The target was a GntR-type helix-turn-helix domain-containing protein from Bacillales, and the sequence used may represent one domain of it. Its binding site was formed mostly by helices and loops, with many hydrophobic side chains among a few charged ones.

Target sequence: MGLSIDKMNVNGTISSEIVRMIKDNLLNGTLKPGDKLPTEKELMEQIGVSRTPVREAVKTLEAIGVIQIKRGEGMFITNNVSHFTLNPLIFSLIMHSHDMEEMIKFRQHFEVLLMNMIITQKQTDIHPIEKVYQSQTERMQPELSPEELVEIDLEFHYAVLEATNNPFVIEIGKTIYEIIKPKMIHFKNSQNIERTLATHKYYLDLISGKHEFNSSTIVQHMIKNNEEMVNE

The starting point was a 75-residue minibinder with two helices: LNVDFSKFTPKTIEKLIQVLRSFLREVRETLKMRGKISQKEFNQRLMQAVLIFNIDILEVLEEFVAEQAAAEAAS

The predicted pose of the binder on its target:
């Protein structure tokens, strides 16, 4: 089944016009989620353009999650939420990111949600979280760059996200951490390694049942640990 | 595509807000159809709205990047 293709508008880049044609076919229902697209060669022939703008458009659409390339099967319109797709909820968070204080407050409540989910889930395997924590106590060294320290820090949070076994929660959480990551790097240094590890240990003890779950106490602990990020 | 969000102009912000409003309108219309169409069709309409939103955001961001590059070349 071929695309409905209008005559090319030469006022934009050829690659941009190809992206617009895909959008138009989605809007009018000719293309639907899950549909197979023509190959790059077929697009070149149908549109009457060279390989470079077709390849550029395909890479762009893949990068924003609109298409998926399935090895040996071809190119398809995405039919599920991708970790790399910019979703509208996450976009709304980005539009409000100029208020980093509110983003950090949101993160605090989201992490309370994560802890509650893990604690109330039956048969949660927390061993991967314990393993990551133990690794961090060995790997977080004062001579590491802020970027390296933040990458190690985030491994704990990703392990907690994965333990929820909820693809929606995992995607939202990863996006929150990507949004705040530049601020984390800005404030990360050798002096907050102990605070980071103590916070991760506190979370691990909560999900292991060693502390009573209390959302107010958890939020207060998070406020103390993030004061530098909020107050400059 | 390298985007510095701190450099967004009021014009760019307005365009991004309009894209979000269009998406939310499509979601609300699809929600009104819940129970009147199959679950498969409902999910397909929601996924289509997300795909359109991603393309629309890309277009605004590409416009912004092009405007930034033109301004730097002129200075």
């Amino acid at each position: 089944m071929g695309l409905s293709i209008d005559k090319m508008n030469v006022n934009g880049t050829i690659s941009s016009e190809i992206v617009r044609m895909i959008k138009d076919n989605l809007l009018n229902g000719t293309l639907k989620p899950g549909d197979k697209l023509p190959t790059e060669k077929e697009l070149m022939e149908q549109i009457g353009v060279s390989r470079t703008p077709v390849r550029e458009a395909v890479k762009t659409l893949e990068a924003i999650g609109v298409i998926q390339i399935k090895r040996g099967e071809g190119m398809f319109i995405t039919n599920n939420v991708s970790h790399f797709t910019l979703n509208p909820l996450i976009f709304s968070l980005i539009m409000h990111s100029h208020d980093m204080e509110e983003m950090i407050k949101f993160r605090q409540h989201f992490e309370v949600l994560l802890m509650n989910m893990i604690i109330t889930q039956k048969q949660t395997d927390i061993h991967p979280i314990e393993k990551v924590y133990q690794s961090q106590t060995e790997r977080m060294q004062p001579e590491l760059s802020p970027e390296e320290l933040v990458e190690i820090d985030l491994e704990f949070h990703y392990a907690v996200l994965e333990a929820t076994n909820n693809p929606f929660v995992i995607e939202i959480g990863k996006t929150i951490y990507e949004i705040i990551k530049p601020k984390m790097i800005h404030f990360k240094n050798s002096q907050n390694i102990e605070r980071t590890l103590a916070t991760h240990k506190y979370y691990l003890d909560l999900i292991s049942g060693k502390h009573e779950f209390n959302s107010s106490t958890i939020v207060q602990h998070m406020i103390k640990n993030n004061e530098e990020m909020v107050n400059e | 595509l390298n985007v510095d969000f701190s450099k967004f102009t009021p014009k760019t912000i307005e365009k991004l807000i309009q894209v979000l409003r269009s998406f939310l309108r499509e979601v609300r219309e699809t929600l009104k159809m819940r129970g009147k169409i199959s679950q498969k069709e409902f999910n397909q309409r929601l996924m289509q709205a997300v795909l359109i939103f991603n393309i629309d955001i890309l277009e605004v961001l590409e416009e912004f990047v092009a405007e930034q590059a033109a301004a730097e070349a002129a200075s």

All structures and binding effects described here were computed, and none was measured. Each design was made from, and compared with, the current lead, initially the starting sequence. Swaps always refer to binder residues.

## Design 1: I13L/I52N

Binder I13 only grazed target M95, whereas I52 rested against target K23, L26 and L27. Swapping both brought a predicted loss of affinity. The variant could not be placed reliably, so its contacts were unknown, although asparagine plausibly suited the leucine patch poorly.

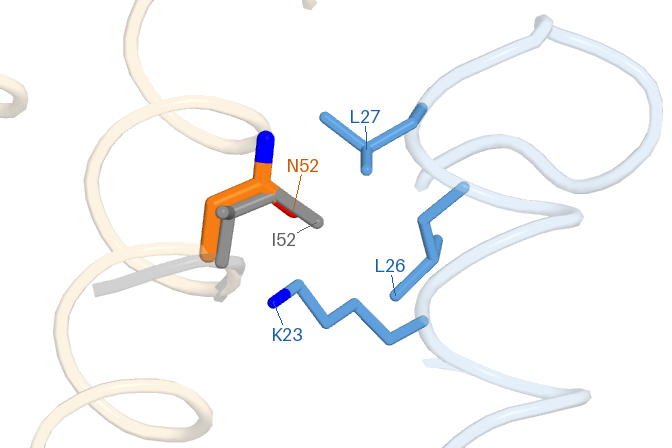
I52N laid onto the earlier pose by target K23, L26 and L27, with the old side chain gray, the new orange and target residues blue. Throughout, dashed lines are the polar contacts of just the one model drawn; some don't hold up in repeat predictions, and the text doesn't count them.

## Design 2: E59F

Binder E59 formed a salt bridge with target K23. E59F was expected to enhance affinity and became the current lead. The ring lay against target V19 and R20, suggesting that covering nonpolar surface was worth more here than the charge pair.

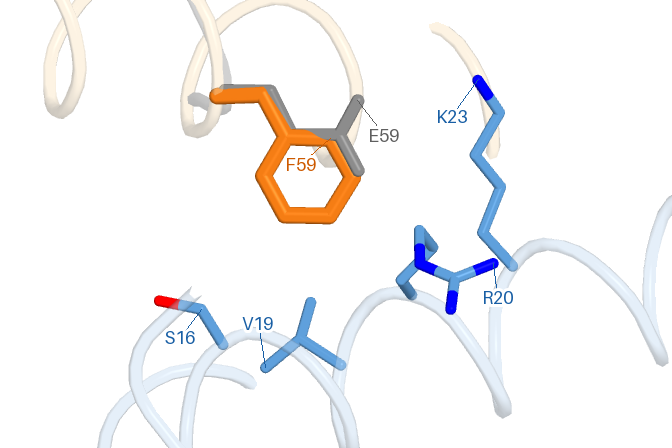
E59F with target S16, V19, R20 and K23.

## Design 3: I55V

Binder I55 touched target K23 and V66. By the model, I55V was less likely to bind. Valine kept only the K23 contact, probably because it was too short to span both residues.

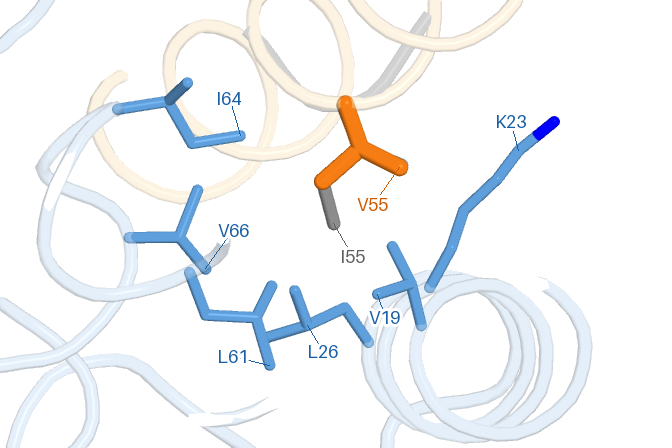
I55V among target residues including K23 and V66.

## Design 4: F23W

Binder F23 sat against target P88. F23W left predicted affinity essentially unchanged and was not kept. Tryptophan met the same proline, so its larger ring apparently added little.

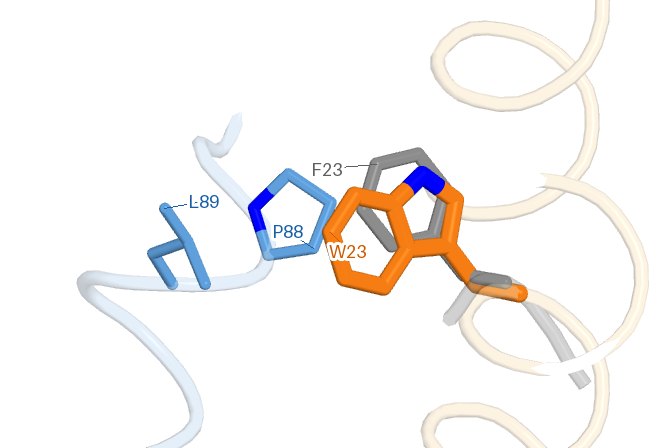
F23W beside target P88 and L89.

## Design 5: I17K

Binder I17, in the first helix, had no consistent target contact. I17K produced a large predicted gain and was carried forward. Lysine only brushed target I94 and E102, but the binder shifted, moving its L20 from target S92 to F91 and M103. Attraction to the acidic E102 may have favored this arrangement, though such light contacts hardly explained the size of the gain.

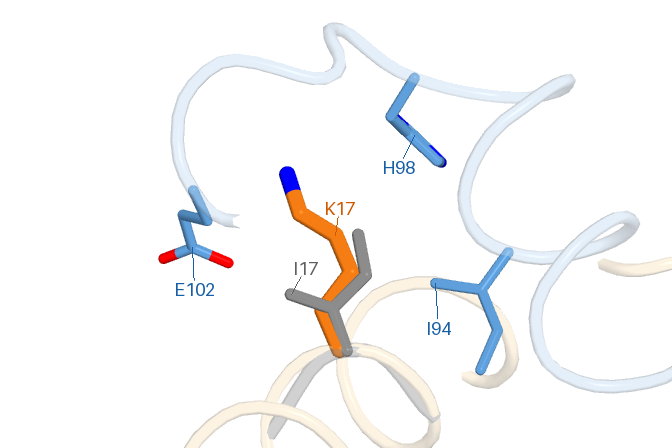
I17K near target I94, H98 and E102, with the old binder laid onto the new pose.

## Design 6: L16V/V50M

Binder L16 contacted target I94, and V50 contacted target L86 and I172. The pair of swaps was expected to reduce affinity. In an altered pose, V16 met target M95 and M50 met target F84 and P88, while binder L20 lost target M103. Either change in size might have disturbed the fit.

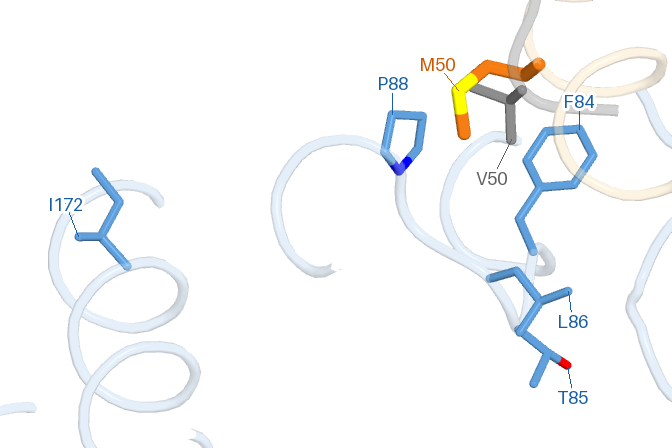
V50M with target F84, T85, L86, P88 and I172.

## Design 7: F5P/Q48K

Binder loop residue F5 leaned on target L93, while Q48 skimmed target L26, L27 and P33. A predicted gain made this design the current lead. Proline retained the L93 contact, and lysine lay against target L27 and hydrogen-bonded to the backbone of L26 and L27. Those bonds offered a plausible explanation, but neither swap was tested alone.

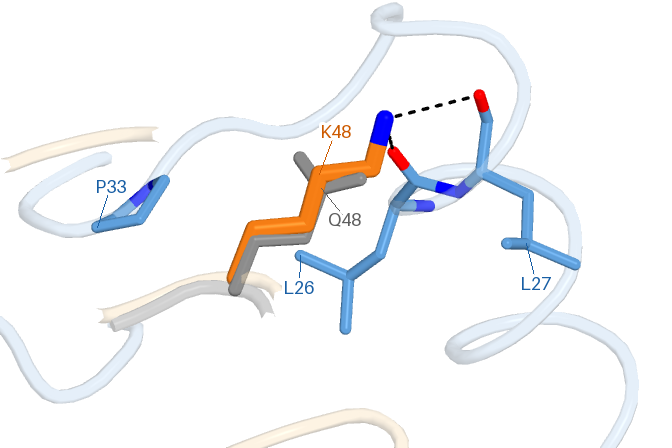
Q48K beside target L26, L27 and P33.

## Design 8: R28A

Binder R28 rested on target F106. R28A was about as likely to bind, by the model, and the current lead stood. Alanine made only glancing contact with target F106, H109 and L113, suggesting that the long side chain was dispensable.

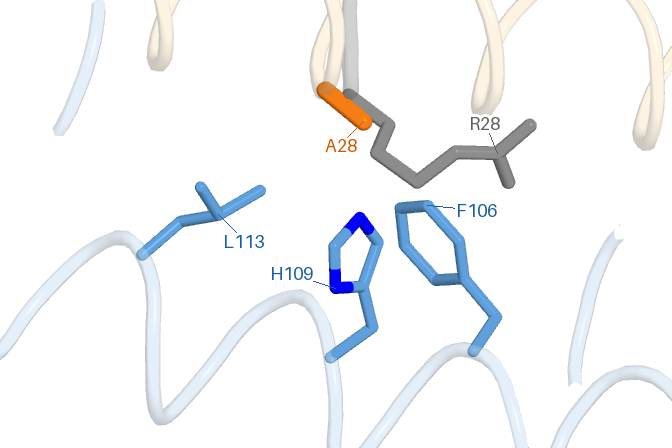
R28A with target F106, H109 and L113.

## Design 9: R28K/L46I

Binder R28 touched target F106, and L46 sat against target F168 and I172. Together, the swaps gave a large predicted loss. The binder moved, and neither new residue held a stable contact. Since position 28 had tolerated alanine, suspicion fell on isoleucine's branching near the backbone, although L46I was not isolated.

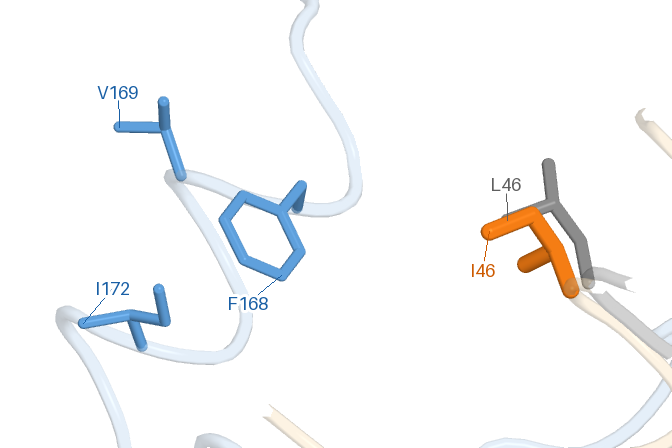
L46I near target F168, V169 and I172.

## Design 10: L51Y

Binder L51 lay against target L26 and V66. The model made L51Y less likely to bind. Tyrosine touched target P33, V66, I77 and T78 and hydrogen-bonded to the backbone of T78 and N80, but lost L26. Binder F8 and L16 also lost target I90 and F91, respectively, so accommodating the ring may have cost more than its bonds returned.

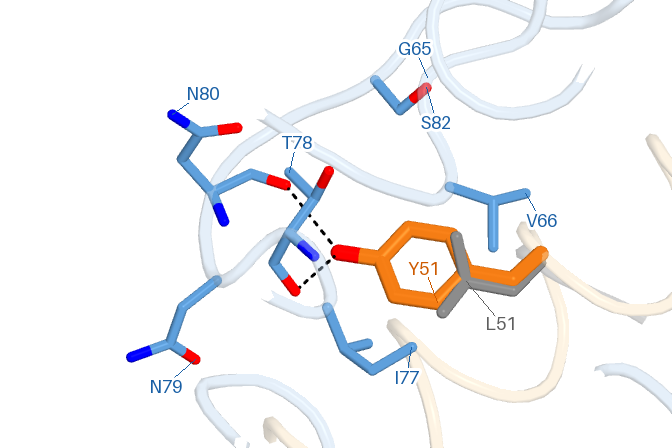
L51Y among target residues including V66, I77, T78 and N80.

## Design 11: L24R/F59L

Binder L24 nestled against target M103, F106 and I176, while F59 covered target V19 and R20. This design was expected to reduce affinity sharply. L59 preserved both contacts, but R24 instead hydrogen-bonded to target S92 in a shifted pose. Placing a charge in a hydrophobic patch seemed the likelier cause.

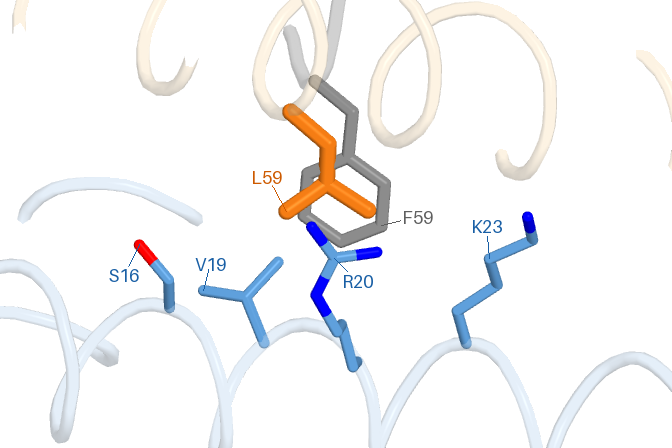
F59L with target S16, V19, R20 and K23.

## Design 12: N43T

Binder N43 hydrogen-bonded to target N166 and touched F168. The predicted loss from N43T was large. Threonine kept both interactions, so local contacts did not explain the result. Farther away, binder F8, L16 and F23 lost contacts, perhaps reflecting a subtle change in fit.

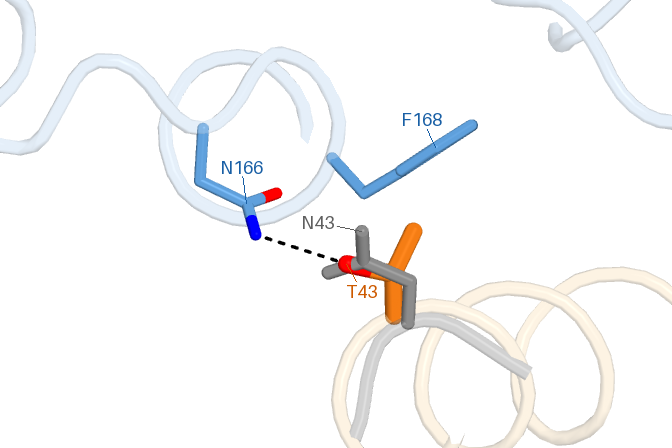
N43T beside target N166 and F168.

## Design 13: M47H

Binder M47 reached across target P33, T78 to V81, and F168. With histidine there, the design was far less likely to bind, by the model. H47 gained hydrogen bonds to target T78 and the N80 backbone but lost V81, and binder P5, L16 and V27 each lost a contact. A rigid polar ring may have fitted less well than flexible methionine.

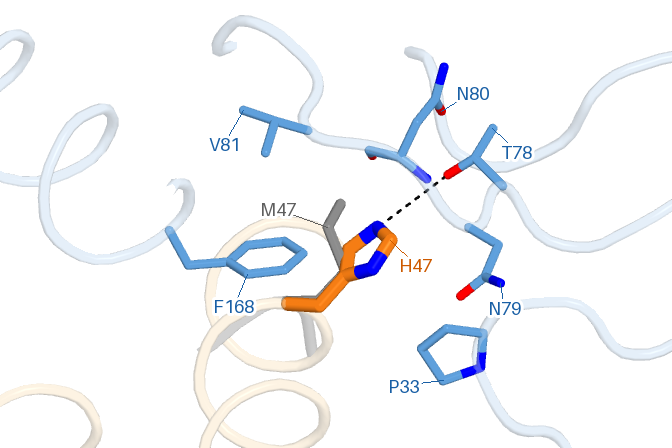
M47H with target P33, T78 to V81, and F168.

## Design 14: L24Q/L51V

Binder L24 contacted target M103, F106 and I176, and L51 contacted target L26 and V66. A large predicted loss followed the two swaps. The pose changed, glutamine found no lasting partner, and valine retained only V66. Both swaps probably removed useful hydrophobic contact, in unknown proportions.

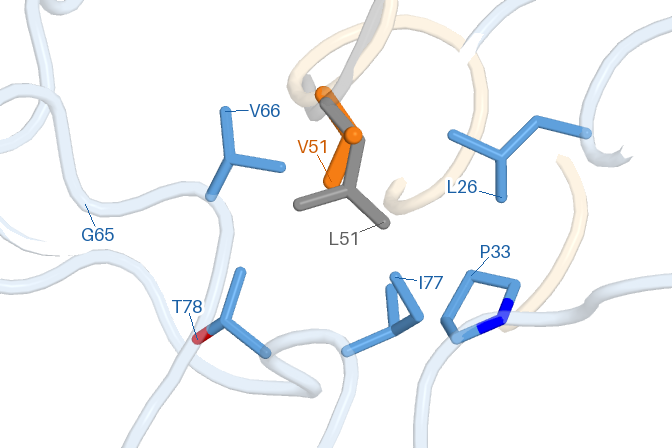
L51V among target residues including L26, P33 and V66.

## Design 15: L24Y/L58D

Binder L24 faced target M103, F106 and I176, while L58 touched target T60 and I64. The combination was expected to reduce affinity. Tyrosine kept M103 and F106 but not I176, and aspartate kept only I64. The ring's bulk, the charge beside nonpolar surface, or both could have been responsible.

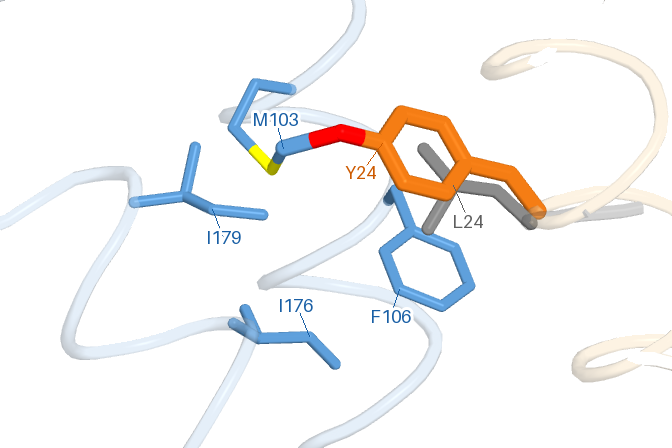
L24Y with target M103, F106, I176 and I179.

## Design 16: I57F

Binder I57 lay against target F91. I57F made no appreciable difference to predicted affinity and was not adopted. Phenylalanine reached target I90 as well as F91, but the added contact apparently offered no net benefit.

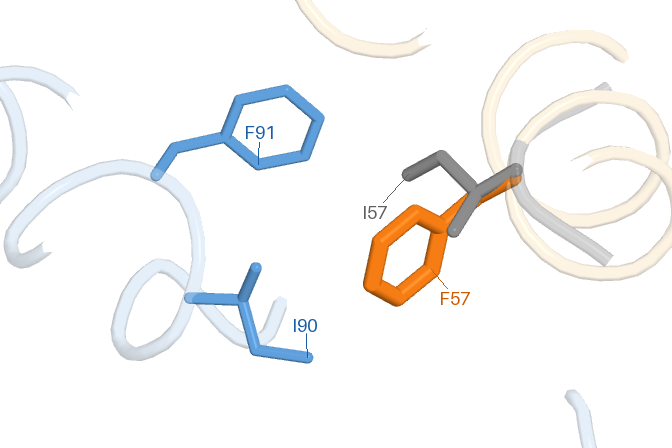
I57F beside target I90 and F91.

## Design 17: L24F/M47T

Binder L24 met target M103, F106 and I176, and M47 spanned target P33, T78 to V81, and F168. Swapping both led to a large predicted loss. Phenylalanine held only F106, and threonine only P33, N79 and V81. Poorer coverage of both patches was a likely explanation, though their contributions could not be separated.

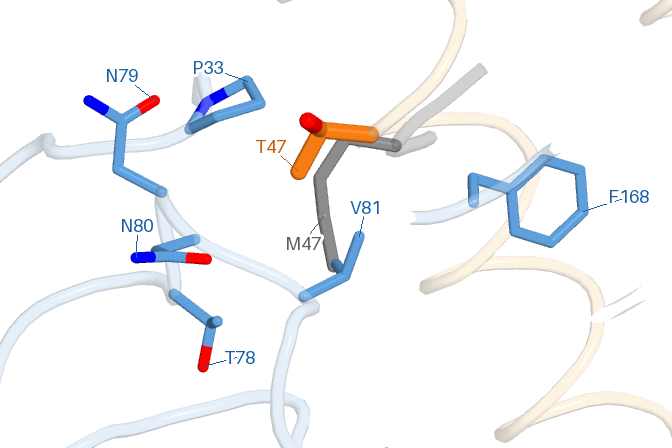
M47T with target P33, T78 to V81, and F168.

## The final design and the target's preferences

The best design overall was design 7, which carried F5P/I17K/Q48K/E59F and showed a large predicted gain over the start.

Final sequence: LNVDPSKFTPKTIEKLKQVLRSFLREVRETLKMRGKISQKEFNQRLMKAVLIFNIDILFVLEEFVAEQAAAEAAS

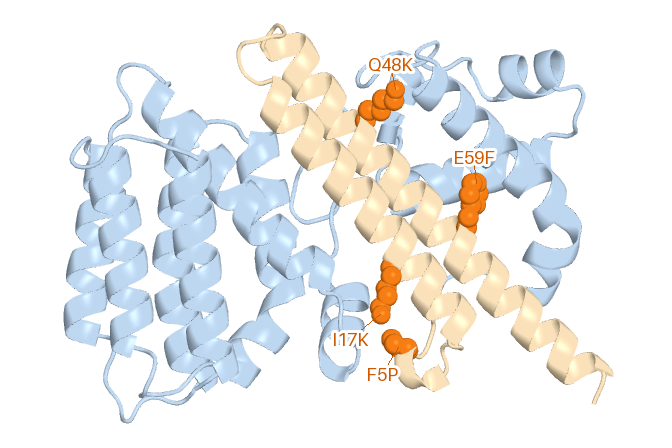
The final complex, with the target pale blue, the binder pale orange and side chains that differ from the start as orange spheres.

The predictions favored a broad hydrophobic interface shared by both binder helices. Leucine was preferred at position 24 against target M103, F106 and I176, at 46 against target F168 and I172, and at 51 against target L26 and V66. Flexible M47 suited the target's T78 to V81 loop, I55 reached target V66, and F59 covered target V19 and R20. Support for binder L24 and L46, as for L16, V50, I52 and L58, came only from paired swaps.

Polar residues were favored at particular binder positions: lysine at 17, which hydrogen-bonded to the backbone of target D99 in the final model; asparagine at 43, beside target N166; and, in combination with P5, lysine at 48, by the backbone of target L26 and L27. Binder positions 23, 28 and 57 each tolerated a swap without benefit.

The predictions disfavored shortening I55, placing rings at 47 or 51, putting threonine at 43, and every design with a polar or aromatic residue at 24. Extra hydrogen bonds at 47 and 51 brought no predicted advantage when hydrophobic contacts were lost along with them.